# Side-chain substitutions in a minibinder against a DUF465 protein

The target is a DUF465 domain-containing protein from an *Aliiglaciecola* species.

Target sequence: MQFEKHTLVNDFPEHHHTIRHLKMNDLHFAKLFDQYHEIENEVHQIEEKNNPVSDEYLETLKNQRISLKDQLYRLIQKTEKAL

Starting binder sequence: PSEEEIEATVAELVLLLPSVLREIREKVERRLGRPLTAEETRRVDRRVARAHQAGVAEFRRSGGSPEAAERVREALEAMLAAQ

Computed backbone of the complex, before any changes:
């Protein structure tokens, strides 16, 4: 539980219809979505398996995850506002 | 390039790290004839992660220039080749 996966839908369950719509219909969102989940998968594997990695490497991954999540959330909000 | 395109490129550059680090660790292990310790792994990771962070910072300062992104890839390749 301490190392739960941070999929976009798990973090924003109230937006799952919008996330699905954008993933299917917006190439830019789809690219960011895939990049977010690839980075999340790497962080999850490092933390779940307690792999020895540098703080700098893990920090790089976590900072990029935050940046992608913020952008994805802004796109979700923009889409819902336009509805 | 837009902010969104810059961040997508940064994510691509970050996603080079899992395989590059694995390859560097394997080459060092092969040369030593033994597995790396956790501290040795962190040291290798830190050196690569710091070079990568500096290159990404330069990419951002350049306004997302393709040439700066290529320099990040070249730096990682050079570090791998030096092992």

All structures and changes in binding described here are computed predictions, not measurements.

## The target loop and neighboring helices

In the first round, the predicted effect of the binder substitution Leu21Glu on binding is strongly detrimental. Leu21, on the binder's first helix, rests against target Tyr57, whereas the glutamate variant has no reliably modelled placement. A charged group is probably a poor replacement for nonpolar contact with the ring.

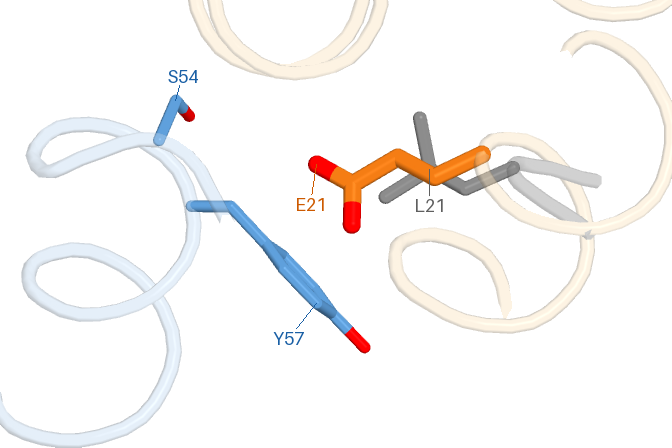
Leu21Glu, overlaid on the earlier pose, is shown with the old side chain gray, the new one orange and target Ser54 and Tyr57 blue. In every panel, a dashed line is a polar contact in that particular model; a bond that most other predictions lack is treated as absent in the text.

Arg42Asn, on the binder's second helix, is a large predicted loss for binding. Arginine lies along target loop residues Pro52 and Val53, while asparagine only grazes Ser54. Binder Ala38 and Thr41 also lose target Pro52, and binder Ala49 loses target Tyr57, suggesting that the long side chain helps seat this helix.

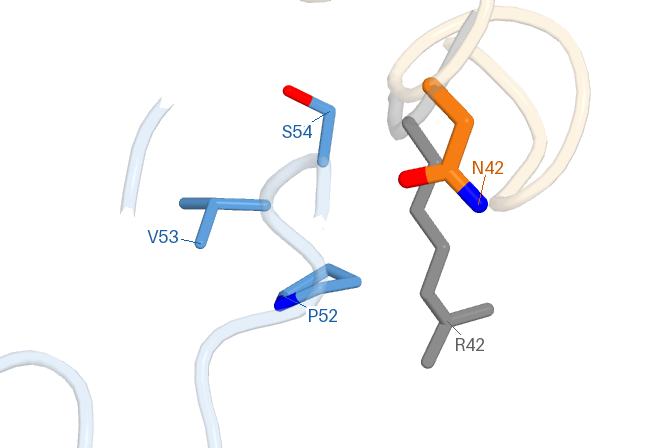
Arg42Asn is shown with target Pro52, Val53 and Ser54.

Relative to the running best, Glu5Gln with Arg42Gly is predicted to strongly disfavor complex formation. Binder Glu5, on the first helix, has no stable target contact, so removing the loop-facing arginine is the likelier cause, especially as glycine tends to destabilize helices. The variant's placement is uncertain, however, and neither substitution is tested alone.

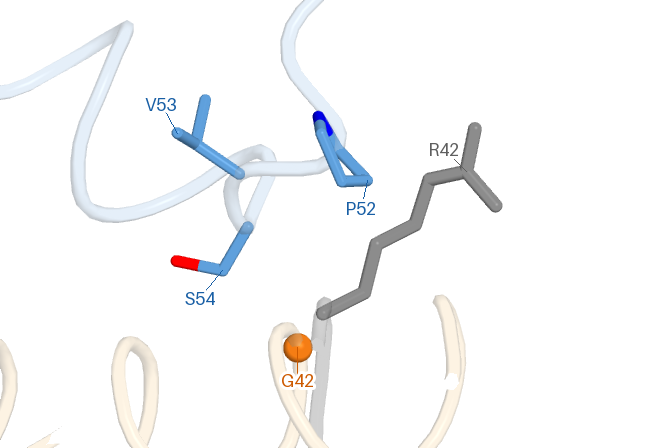
Arg42Gly is shown with target Pro52, Val53 and Ser54.

Within the binder, the combination of Ala11Glu and Arg46Ala greatly decreases modelled affinity. Ala11, on the first helix, sits against target Gln64 and Leu68, and Arg46, on the second, forms a salt bridge with target Glu56. No dependable complex emerges for the variant. Crowding a charge beside leucine, removing the bridge, or both could be responsible.

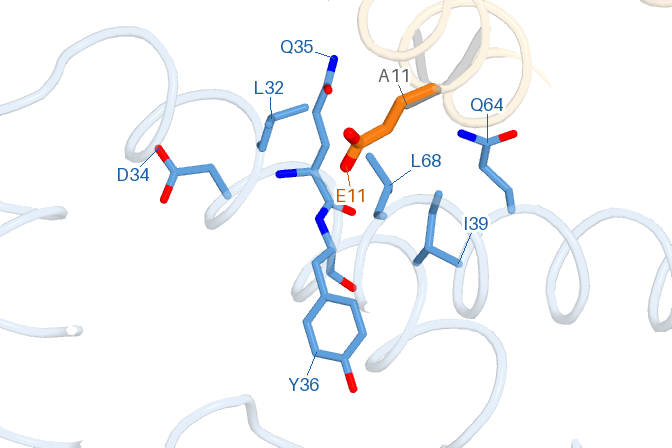
Ala11Glu is overlaid on the earlier pose among target residues including Gln35, Gln64 and Leu68.

The paired substitutions Leu15Met and Ala49Ile leave predicted affinity about the same. On the binder's first helix, Met15 keeps leucine's contact with target Ile39 and exchanges Gln35 for Glu38. On the second, Ile49 meets target Glu56 and Tyr57 as alanine does, although binder Thr41 and Arg42 lose their packing against the loop. These nonpolar replacements appear tolerable together, but are not carried forward.

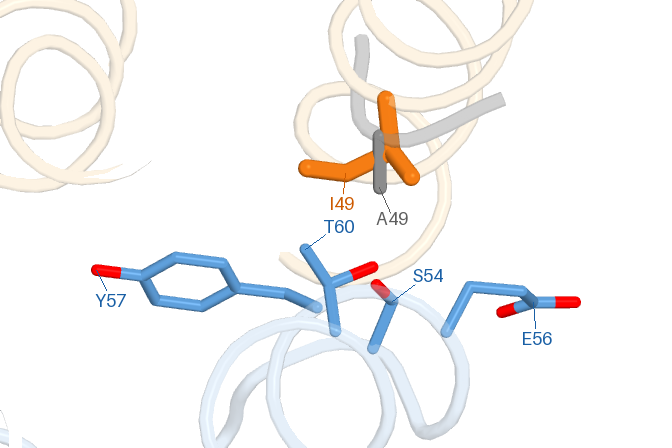
Ala49Ile is shown with target Ser54, Glu56, Tyr57 and Thr60.

## The target's helical face and the edge of the loop

The computed effect of Leu15Arg on binding is severely detrimental. Binder Leu15 lies against target Gln35 and Ile39, and the arginine variant cannot be positioned with confidence. Since methionine is accommodated in the preceding round, the likely difficulty is a bulky, charged group beside the isoleucine.

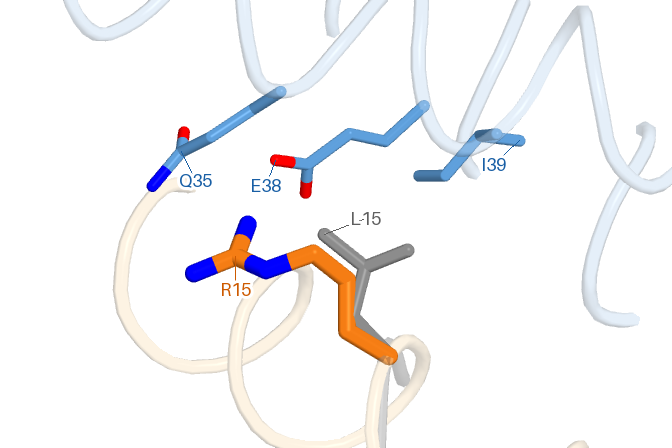
Leu15Arg is shown with target Gln35, Glu38 and Ile39.

Gln53Arg, on the binder's second helix, is a predicted gain for binding. Arginine preserves glutamine's hydrogen bonds to target Thr60 and the Glu56 backbone, adds packing against Glu56 and forms a salt bridge with Glu59. A long, positive side chain plausibly suits this acidic patch, even though binder Ala11 loosens from target Gln64 and Leu68. This variant replaces the starting design as the running best.

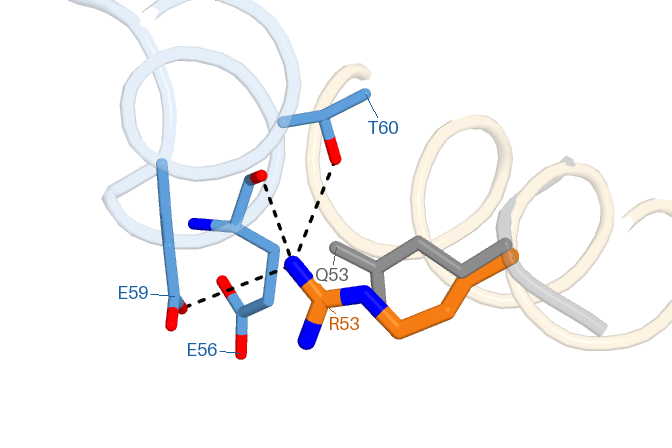
Gln53Arg is shown with target Glu56, Glu59 and Thr60.

Relative to the running best, Val14Tyr seems to strongly disfavor formation of the modelled complex. Binder Val14, on the first helix, fits against target Thr60 and Gln64, where there may be too little room for an aromatic ring. The variant has no convincing bound arrangement.

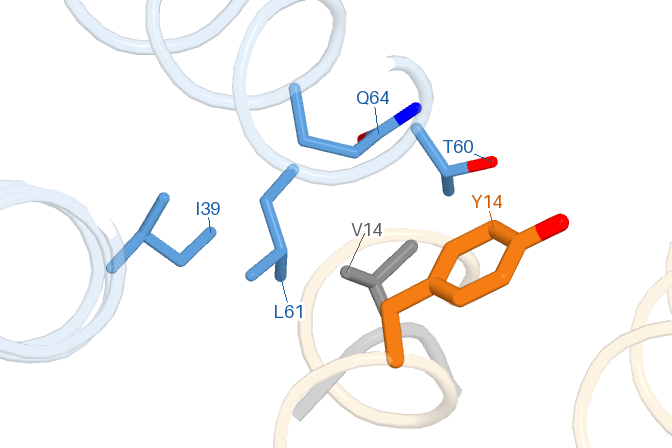
Val14Tyr is shown with target Ile39, Thr60, Leu61 and Gln64.

Within the binder's second helix, the Asp45Glu change sharply decreases predicted affinity. Both side chains hydrogen-bond to the backbone of target Ser54, but glutamate leans on Val53 and Tyr57 instead of Ser54. Binder Thr41 and Arg50 lose packing against target Pro52 and Glu56, respectively, and binder Arg53 loses its hydrogen bond to target Thr60. The extra methylene may displace the second helix, at a cost that new first-helix contacts with target Gln35 and Gln71 do not repay.

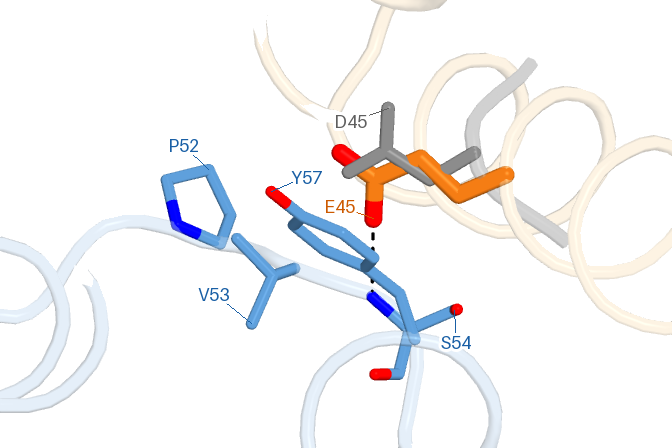
Asp45Glu is shown with target Pro52, Val53, Ser54 and Tyr57.

The Pro18Ala substitution, on the binder's first helix, essentially spares predicted affinity. Proline touches target Glu42, whereas alanine touches Tyr57. Binder Glu7 and Ala8 gain hydrogen bonds to target Ser67 and Gln35 without evident net benefit, and the running best keeps its proline.

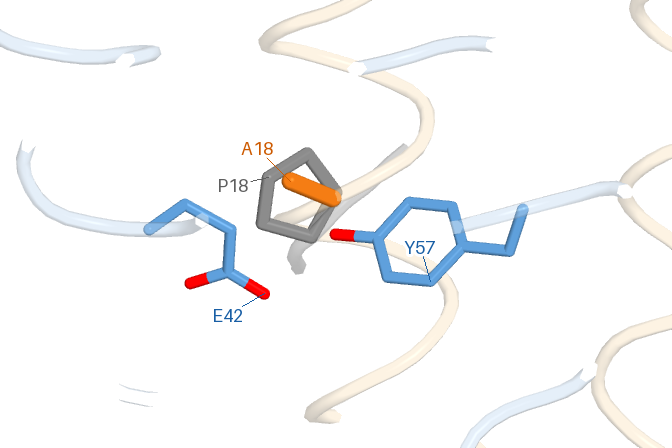
Pro18Ala is shown with target Glu42 and Tyr57.

The effect of Arg50Ala on binding is predicted to be detrimental. Binder Arg50, on the second helix, lies against target Glu56 and forms a salt bridge with it, while alanine makes no lasting contact. Binder Arg53 also loses its polar links to target Glu56, Glu59 and Thr60, although the first helix gains some packing. Arg50 may therefore both complement the acidic patch and steady its neighbor, and it is retained.

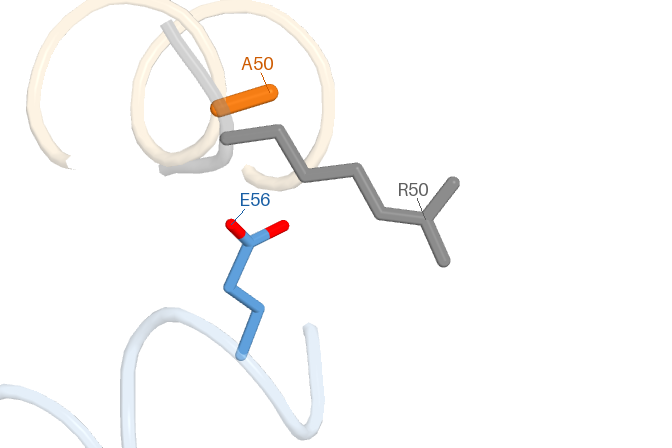
Arg50Ala is shown with target Glu56.

Ala11Thr is a computed gain for binding. In the running best, binder Ala11 only brushes target Gln35, Gln64 and Leu68. Threonine settles against Gln35 and Leu68 and hydrogen-bonds to Gln64, so its methyl and hydroxyl groups appear well matched to this partly polar site. Thr11 is carried forward alongside Arg53.

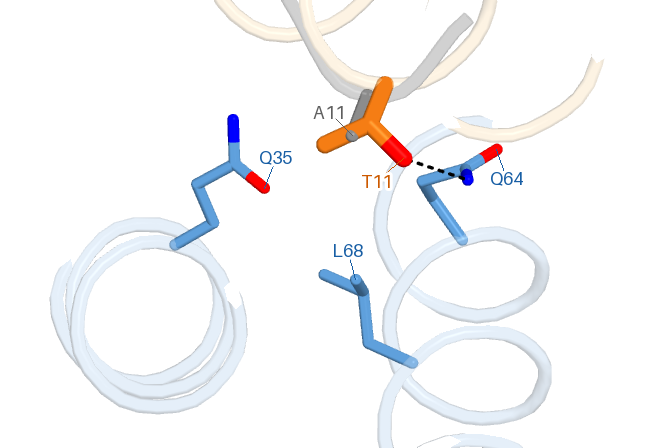
Ala11Thr is shown with target Gln35, Gln64 and Leu68.

Relative to the running best, the reversion Arg53Gln seems to leave predicted complex formation largely unaffected. The salt bridge to target Glu59 disappears, while the hydrogen bonds to Thr60 and the Glu56 backbone persist. The bridge thus appears dispensable once binder Thr11 is present, for reasons the contacts do not reveal. Arg53 stays in the running best.

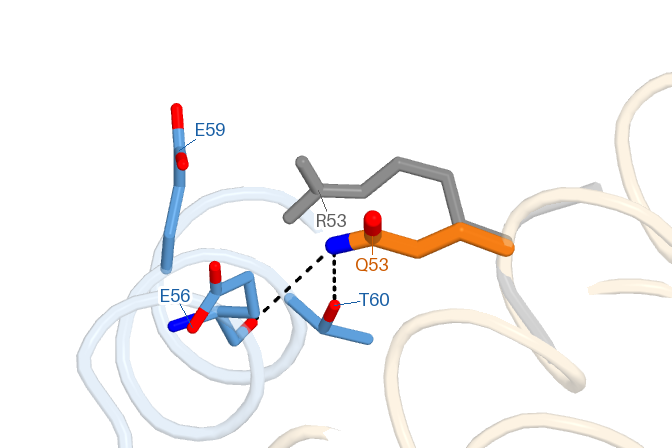
Arg53Gln is shown with target Glu56, Glu59 and Thr60.

## The amino-terminal stretch of the binder's first helix

Within the binder, Glu4Gln together with Val14Asn greatly decreases expected affinity. Beforehand, Glu4 hydrogen-bonds to target His28 and Val14 rests on target Thr60 and Gln64. Afterwards, the complex is too uncertain to interpret. A polar amide may sit poorly in valine's place, but the contribution of Glu4Gln cannot be separated.

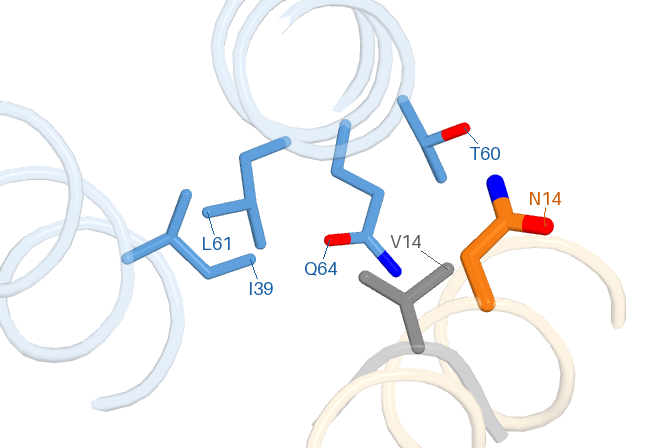
Val14Asn is shown with target Ile39, Thr60, Leu61 and Gln64.

The Glu4Asp and Ala8Glu substitutions together boost predicted affinity. Binder position 4 trades its hydrogen bond to target His28 for a salt bridge with Arg74. Binder position 8, previously without a steady partner, now hydrogen-bonds to target His28 and lies against both His28 and Leu32. Binder Glu7 also gains hydrogen bonds to target Gln64 and Ser67. The new acids seem to share out the available polar partners, though neither can be credited alone, and both join the running best.

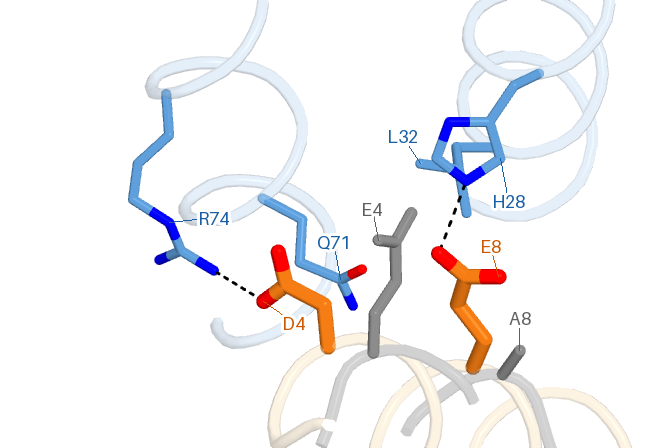
Glu4Asp and Ala8Glu are shown with target His28, Leu32, Gln71 and Arg74.

The joint effect of Glu8Met and Val14Tyr on modelled binding is strongly detrimental. They replace the binder side chains that meet target His28 and Leu32, and Thr60 and Gln64, respectively, and no trustworthy placement results. Val14Tyr alone causes a large predicted loss in an earlier round and may suffice here, leaving the effect of methionine unknown. Neither is kept.

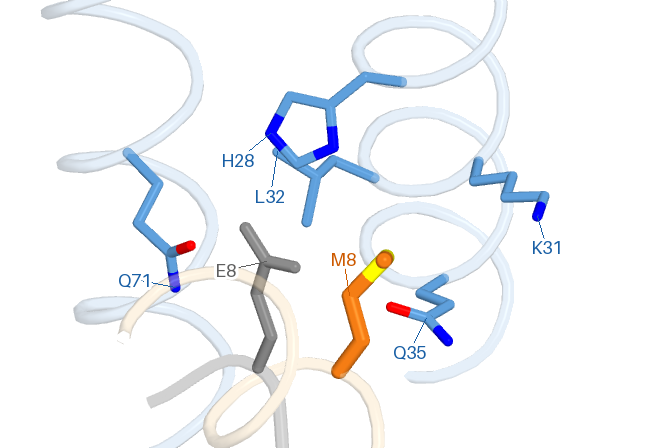
Glu8Met is shown with target His28, Lys31, Leu32, Gln35 and Gln71.

## The interface as a whole

The best design overall carries Glu4Asp, Ala8Glu, Ala11Thr and Gln53Arg. It has a confidently modelled interface and is predicted to bind far better than the starting design.

Its sequence is: PSEDEIEETVTELVLLLPSVLREIREKVERRLGRPLTAEETRRVDRRVARAHRAGVAEFRRSGGSPEAAERVREALEAMLAAQ

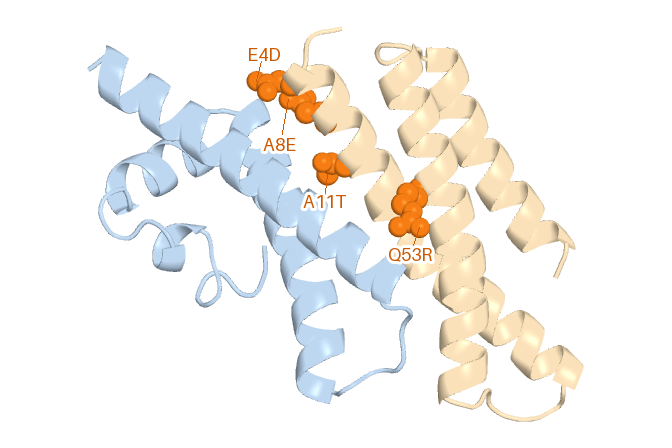
The whole complex is shown with the target pale blue, the binder pale orange and the substituted side chains as orange spheres.

Along the binder's first helix, the predictions favor an acidic beginning followed by a nonpolar face. Asp4 and Glu8, taken together, engage target Arg74 and His28, and the small hydroxyl-bearing Thr11 suits the site formed by target Gln35, Gln64 and Leu68. Beyond these, the preference is for compact Val14 against target Thr60 and Gln64, and for hydrophobic residues at binder positions 15 and 21 against target Ile39 and Tyr57. Binder position 18 accepts either proline or alanine.

Along the second helix, the predictions favor long Arg42 and short Asp45 beside the target loop, and positive Arg50 opposite target Glu56. Binder position 53 is served by a hydrogen-bonding side chain, with arginine and glutamine comparable once Thr11 is present. Keeping Arg46 is prudent, although its role is never isolated.

The predictions argue against glutamate at binder position 21, arginine at 15 and an aromatic ring at 14, and against shortening Arg42 or Arg50 or lengthening Asp45. Glutamate at 11 and asparagine at 14 also look unfavorable, on the weaker evidence of paired substitutions.